How does a small protein hold on to a surface where greasy side chains sit among acidic ones? Burying the greasy groups is favorable, but burying a carboxylate without a polar partner is costly. That is the problem posed by this largely helical site on the Group-specific protein from the Bacillus cereus group.

Target sequence: MLYKNLNWTLQRSIRMCVRRTMVTLLNNADYRFLEEGVSIVTDSFVCQVVADMMEERSFQGWSQFDFEIDDVEMKELIQKIEHSMRKRNSTLKQRNYYRRLLIDLRLNEDIPTDYLYMKKRLREMQAVKKELKRKEMEKKPATFTEIQKLKKM

The starting binder, an 83-residue minibinder: NKDIIRELDEIERKVAKGKPVSKKRIDRFKKRVDKHGSNKFWKWVFKILILFLKPYAKNGANSKRMIRILKKLKKALRKYFPQ

The predicted pose of the binder on its target:
Amino acid sequence: MLYKNLNWTLQRSIRMCVRRTMVTLLNNADYRFLEEGVSIVTDSFVCQVVADMMEERSFQGWSQFDFEIDDVEMKELIQKIEHSMRKRNSTLKQRNYYRRLLIDLRLNEDIPTDYLYMKKRLREMQAVKKELKRKEMEKKPATFTEIQKLKKM
Amino acid sequence: NKDIIRELDEIERKVAKGKPVSKKRIDRFKKRVDKHGSNKFWKWVFKILILFLKPYAKNGANSKRMIRILKKLKKALRKYFPQ
């Protein structure tokens, strides 16, 4: 029995597991391998997703059914999920935070409509801001400390 | 499915000790999967497992992730295909 012919509950269980696994892989990499307009779905990525799926609790429930899913169907499912993730609308909170980072870093760019690429840019800007703050404190350790004490009085 | 579970047990012991999983052992496992009347989902799962075992053929590694995967596969085989 082909994957697309499975009952809705089983299809949904597999799809949700794939989605969770993809999100975990992206978060663990801080979205570094994302590029705007370039698919993340390589054969290596598909294999990594499937390996992580084997660790999921719902995996045992699927094994009781005799169905077929091949590498092409799995890759197509993952590609559909990637496209859905990229089309997701950002929240107002995410957009406000993005704009704040642009102001802090004196950058002039639009907020990406690609949701996954927006998440990558947020992580990149956060890292730059943290590094700039660290460098500024190294350049002015004593004088900066004295000024801060005076301002708090 | 006793033969497949026994092969998975042996592979798990090699990984737990940080020993290589030899190409001969991987090939023997592959032959048993091919001969066994397991369903198409399980044949696909074992195909992917064999690909992930390939890096272990030359250099052993104690991998908690691989051990968890092997244990979960054995549990599922015992529960849904008791033989």

All structures here are computed, and every effect comes from a model's rating of the predicted interface, not from measurement. Each design makes changes to the template, the best binder so far. The first template is the starting sequence, which the model cannot place on the target with confidence.

A76->W puts a large aromatic side chain in the binder's fourth helix, where the alanine has no reliable contacts to describe. The prediction is essentially unchanged. The placement stays uncertain, and the change is dropped.

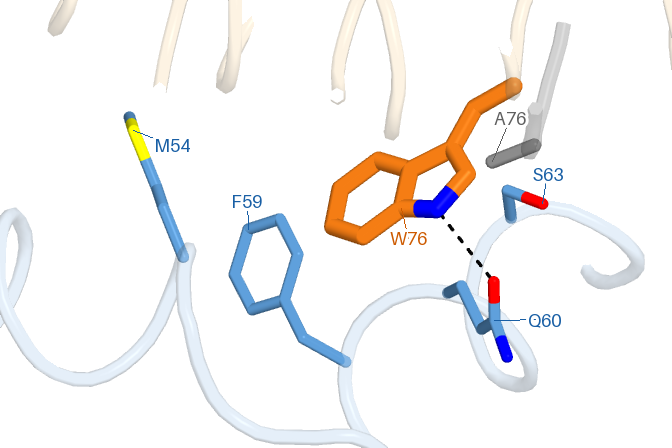
A76->W near target M54, F59, Q60 and S63, with the old side chain gray, the new one orange and target residues blue. Dashes in these pictures mark polar contacts in a single prediction; the discussion ignores those that don't recur across predictions.

K72->R exchanges one positive side chain for another in the same helix, again with no known partners. It makes no real difference in silico. The binder is still unsettled, so lysine stays.

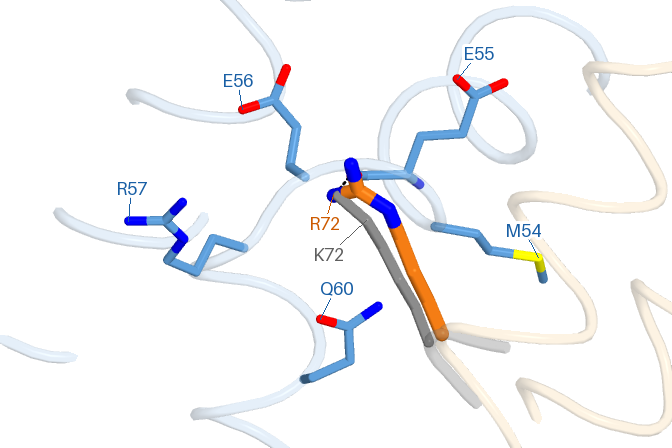
K72->R near target M54, E55, E56, R57 and Q60.

Y80->H replaces a tyrosine near the binder's C-terminus, its contacts also undefined, with a smaller ring. The design comes out level with the template. No dependable binding mode emerges, and it is set aside.

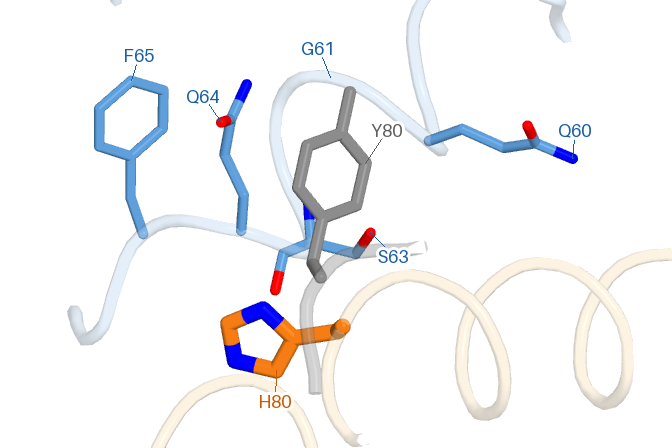
Y80->H near target Q60, S63, Q64 and F65.

N39->Y + F41->L alters a binder loop and the start of the third helix, neither with established contacts. There is no predicted gain or loss, and neither change is kept. Ties between binders that cannot be placed say little about individual side chains.

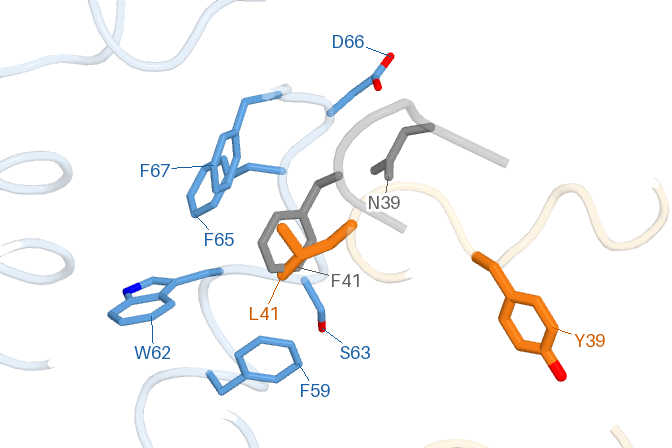
N39->Y + F41->L near target F59, W62, S63, F65, D66 and F67.

R65->Q trades a fourth-helix arginine, with no defined partner, for a shorter, neutral amide. This design outperforms the template in silico and replaces it. The binder now has a credible position, with its Q65 lying against target Q48 and hydrogen bonding to it. Amides can both donate and accept hydrogen bonds, which may make glutamine the better match here.

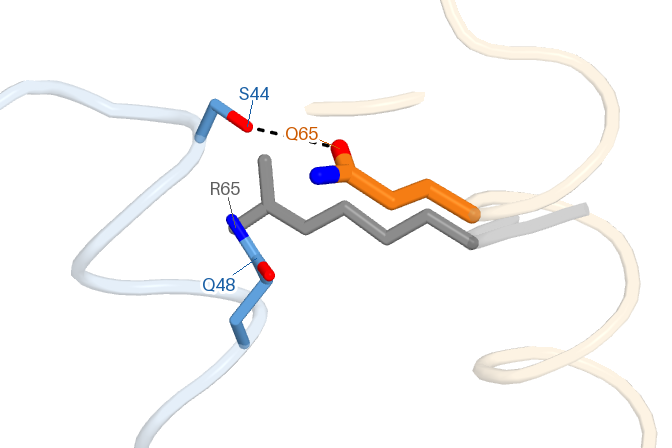
R65->Q with target S44 and Q48, the old binder superimposed on the new pose.

L51->F + F52->W enlarges neighboring residues in the third helix. The leucine only grazes target D43, while the phenylalanine rests on target S44 and C47. The prediction barely moves. The new F51 presses against target D43, but W52 keeps only C47, and binder N39 leaves target D66. The extra bulk seems to trade contacts without net benefit, so the template stands.

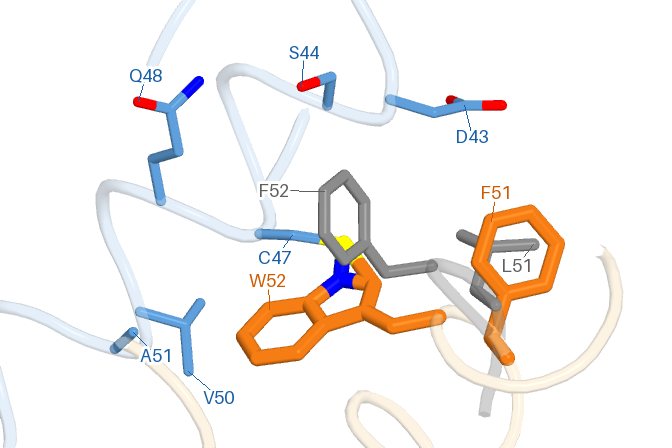
L51->F + F52->W with target D43, S44, C47, Q48, V50 and A51.

N39->S shortens the loop asparagine, which hydrogen bonds to the backbone of target S63 and F65 and leans on D66. The two designs tie in silico. Serine just brushes target S63, and binder K47 loses its salt bridge to target D71, but the third helix picks up packing elsewhere. The asparagine's hydrogen bonds appear dispensable, though it remains in the template.

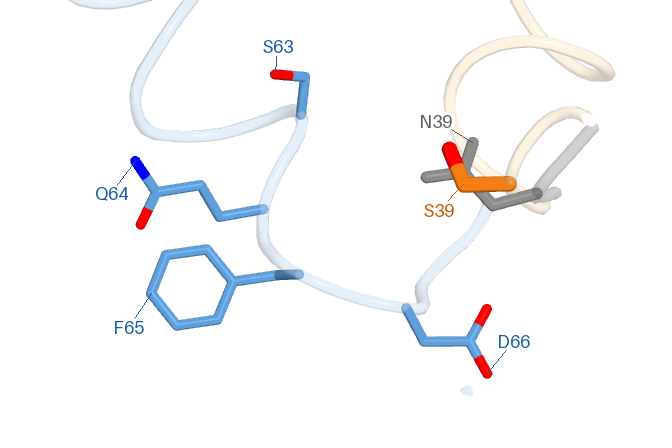
N39->S with target S63, Q64, F65 and D66.

V45->I adds a carbon to a third-helix valine that scarcely reaches target M54 and F59. The result is a predicted gain, and isoleucine is carried forward. It lightly touches the same residues and also target V50. It may fill this hydrophobic patch better, although such faint contacts do not clearly explain the gain.

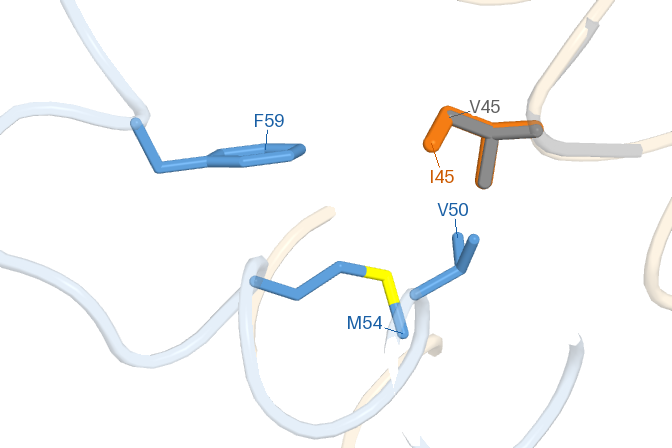
V45->I with target V50, M54 and F59.

N39->L makes the loop residue nonpolar, replacing the amide that bonds to the backbone of target S63 and F65. It comes out behind in the prediction and is discarded. Leucine finds no stable partner, and binder K40 and F41 lose their backbone hydrogen bonds to target D66 and F67. Since serine is tolerated, the likely trouble is that a larger, greasy group unsettles the neighboring backbone pairing.

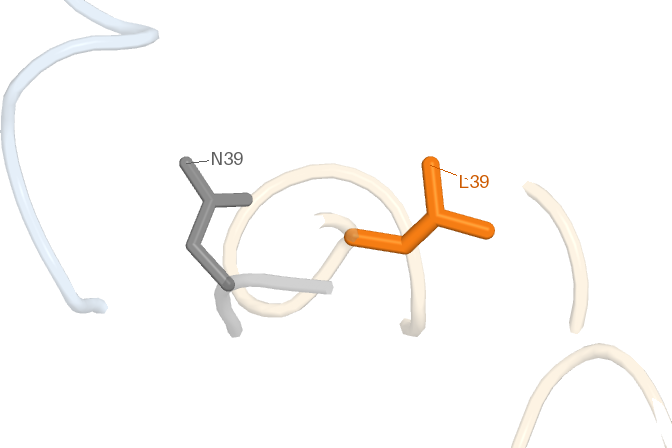
N39->L, the old binder superimposed on the new pose, with no target residue near enough to draw.

P55->I replaces a third-helix proline that makes no lasting contact with the target. The design comes out ahead in the prediction and becomes the template. Isoleucine lies against target D43, and binder L51 now meets target C47, although binder K72 loses its salt bridge to target E55. Proline lacks the backbone NH that helices use for hydrogen bonding, so removing it may help as much as the new contact does.

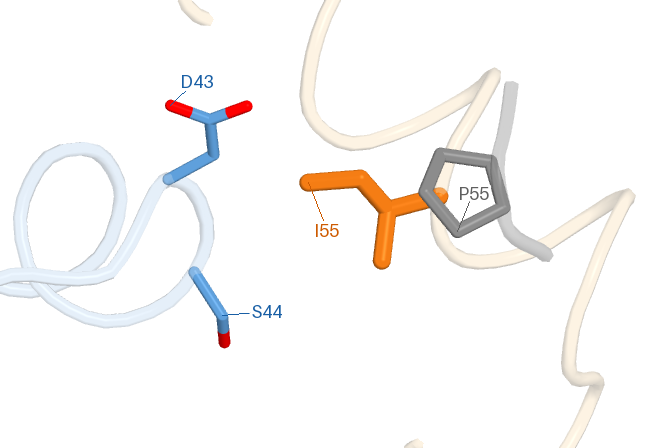
P55->I with target D43 and S44.

I45->F puts an aromatic ring in place of the isoleucine, which now sits against target F59. The predicted loss is large, and isoleucine stays. The model can no longer place the binder reliably. A space that accepts valine and favors isoleucine is probably too tight for a rigid ring.

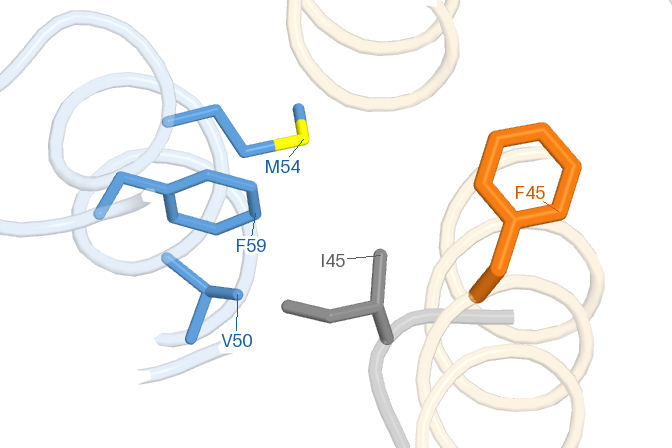
I45->F with target V50, M54 and F59, the variant superimposed on the earlier design's pose.

W44->F shrinks a third-helix tryptophan that contacts target V50, I69 and M74 and hydrogen bonds to the backbone of that I69. It performs on a par with the template in silico and is not adopted. Phenylalanine cannot make the hydrogen bond, but it keeps the packing and adds target D70 and D71. Aromatic coverage seems to matter more here than the indole NH.

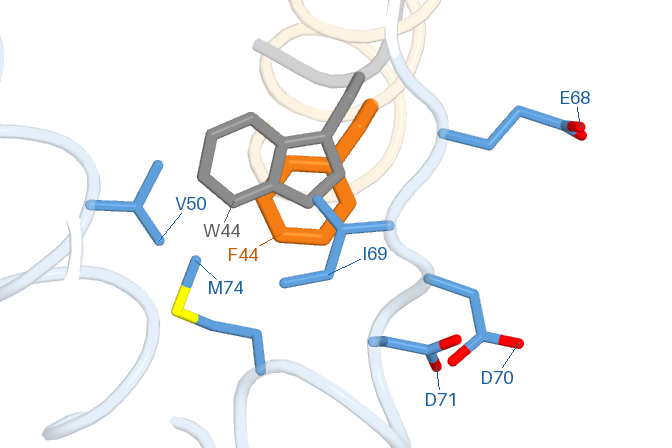
W44->F with target V50, E68, I69, D70, D71 and M74.

F41->L + L73->F swaps aromatic and aliphatic side chains between the third and fourth helices. Binder F41 touches target F59, W62, S63 and F67 and pairs its backbone with F67, while binder L73 touches target M54. Together they bring a predicted gain, and both enter the template. L41 keeps the backbone bond and exchanges target F59 for I69, while F73 covers target A51 as well as M54. Binder W44 also moves its hydrogen bond to target D71. The hydrophobic surfaces may fit together better, but neither change can be credited alone.

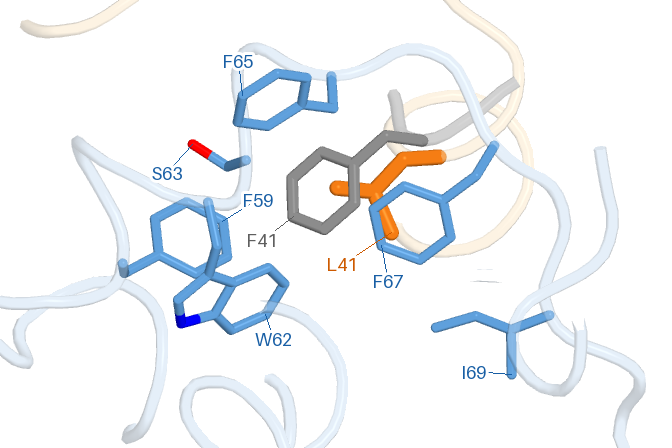
F41->L with target F59, W62, S63, F65, F67 and I69.

I45->F + A76->H enlarges the isoleucine that contacts target V50 and F59 and the alanine that contacts target M54. This design underperforms badly in silico and is dropped. F45 adds target M54, and H76 hydrogen bonds to target E55 and the M54 backbone, but binder K72 loses its packing on target D52 and its salt bridge to E55. New contacts need not mean a better fit. The earlier result with F45 alone makes the ring a likely cause, leaving the histidine's share unknown.

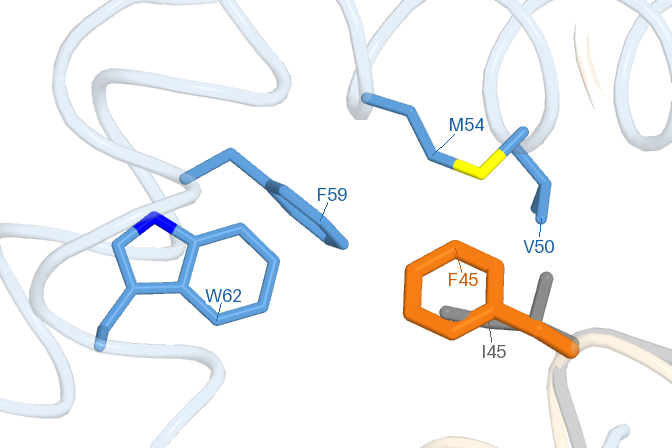
I45->F with target V50, M54, F59 and W62.

I69->T changes a fourth-helix isoleucine, nestled against target Q48 and A51, to a smaller polar residue. A predicted loss follows, so isoleucine is retained. Threonine hardly reaches target A51, and binder F52 and Q65 both lose their contacts with target S44. The longer nonpolar side chain probably keeps this part of the binder seated on the target helix.

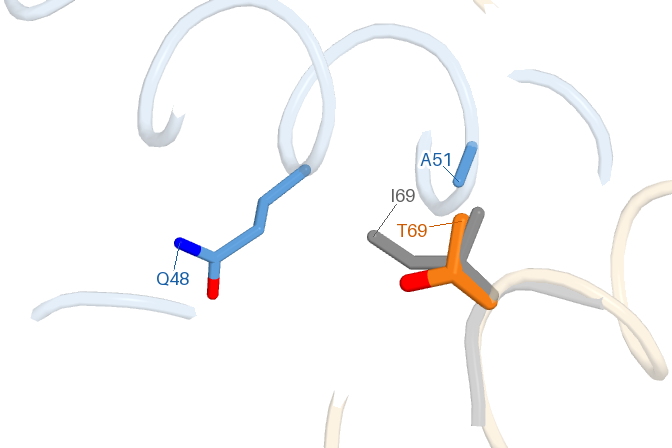
I69->T with target Q48 and A51.

L41->K + W42->L introduces a charge and removes a large ring in the third helix. The leucine contacts target W62, S63, F67 and I69, and the tryptophan covers target M54 and F59. The pair comes out far behind in the prediction and is rejected. K41 merely skims target S63, Q64 and D66, and L42 touches target F59 and S63. The backbone bonds to target D66 and F67 disappear. A charge probably suits this hydrophobic cluster poorly, though the smaller residue at binder position 42 may also contribute.

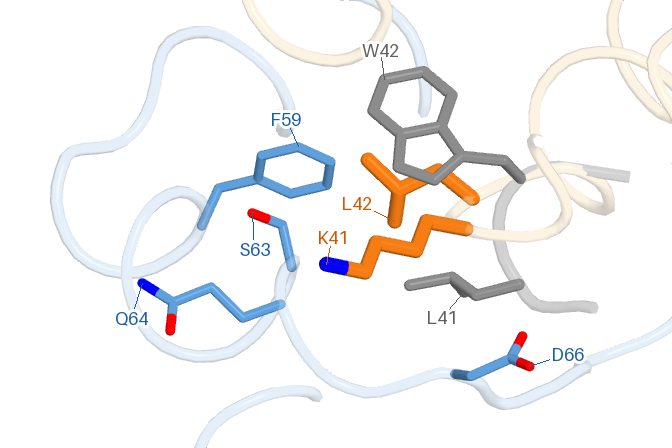
L41->K + W42->L with target F59, S63, Q64 and D66, the old binder superimposed on the new pose.

N39->H + A76->H places histidines where the asparagine rests on target D66 and the alanine on target M54. The prediction shows a large loss, and the template stands. The histidines hydrogen bond to the backbone of target S63 and M54, respectively. Meanwhile, binder K40 loses its backbone bond to target D66, and binder W44 and K47 lose their polar links to target D71. Either ring could be displacing the established contacts.

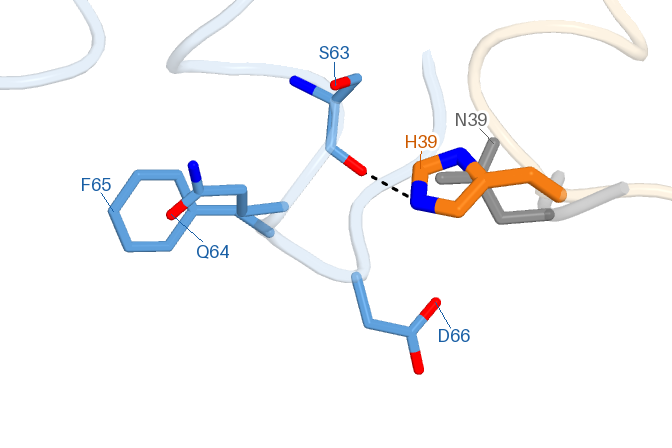
N39->H with target S63, Q64, F65 and D66.

N39->H + I69->T changes that same asparagine along with the binder isoleucine lying on target Q48 and A51. It underperforms by a wide margin in silico and is not kept. Both new side chains make only glancing contacts, and binder Q65 and R68 lose their bonds to target S44 and D52. The loss exceeds that from threonine alone, suggesting that the histidine adds to the cost.

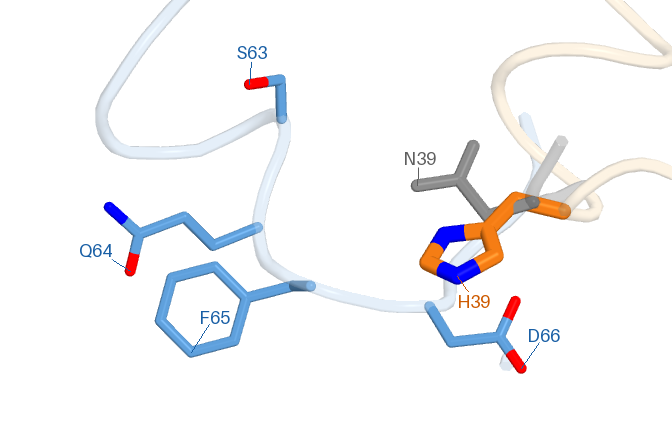
N39->H with target S63, Q64, F65 and D66.

I48->M + I69->T replaces the third-helix isoleucine on target C47 and V50 and, again, the one on target Q48 and A51. This design also comes out far behind in the prediction and is discarded. The binder shifts position, methionine leaves target C47 for D71 while keeping V50, and threonine makes only faint contacts. The backbone bonds to target D66 and F67 are lost. Flexible methionine may locate the helix less firmly than branched isoleucine, compounding the threonine's effect.

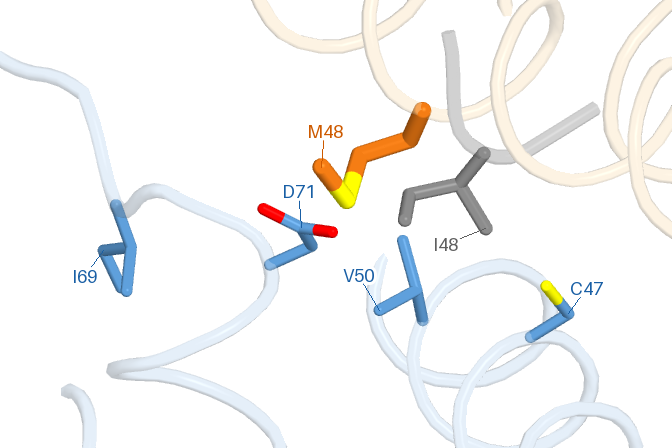
I48->M with target C47, V50, I69 and D71.

The best design overall carries F41->L + V45->I + P55->I + R65->Q + L73->F. It far outperforms the starting binder in silico and has a confidently predicted interface.

Its sequence: NKDIIRELDEIERKVAKGKPVSKKRIDRFKKRVDKHGSNKLWKWIFKILILFLKIYAKNGANSKQMIRILKKFKKALRKYFPQ

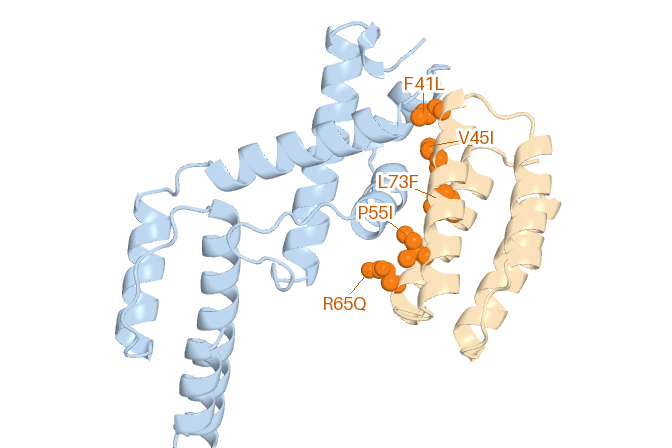
The final complex, with the target pale blue, the binder pale orange and side chains that differ from the start as orange spheres.

For this target, the predictions favor a closely fitted hydrophobic core made by the binder's third and fourth helices. Binder L41, W42, W44, I45 and F73 cover the surface formed by target V50, A51, M54, F59, W62, F67, I69 and M74. Position 44 accepts either tryptophan or phenylalanine, whereas position 45 favors a medium-sized aliphatic residue. Binder I48, F52 and I69 extend the nonpolar packing along the target helix from S44 to A51, and isoleucine is preferred to proline at binder position 55.

Around that core, the predictions favor a neutral amide at binder position 65, facing target S44 and Q48, and a small polar residue at 39, beside the backbone bonds from binder K40 and L41 to target D66 and F67. In the model, binder K47, R68 and K72 pair with target D71, D52 and E55, and binder Y80 bonds to the target Q60 backbone, though the value of these contacts is not isolated.

The predictions argue against phenylalanine at binder position 45, leucine at 39 and threonine at 69. Histidine at 39 or 76, lysine at 41, leucine at 42 and methionine at 48 are also suspect, with less certainty because each appears only alongside another change.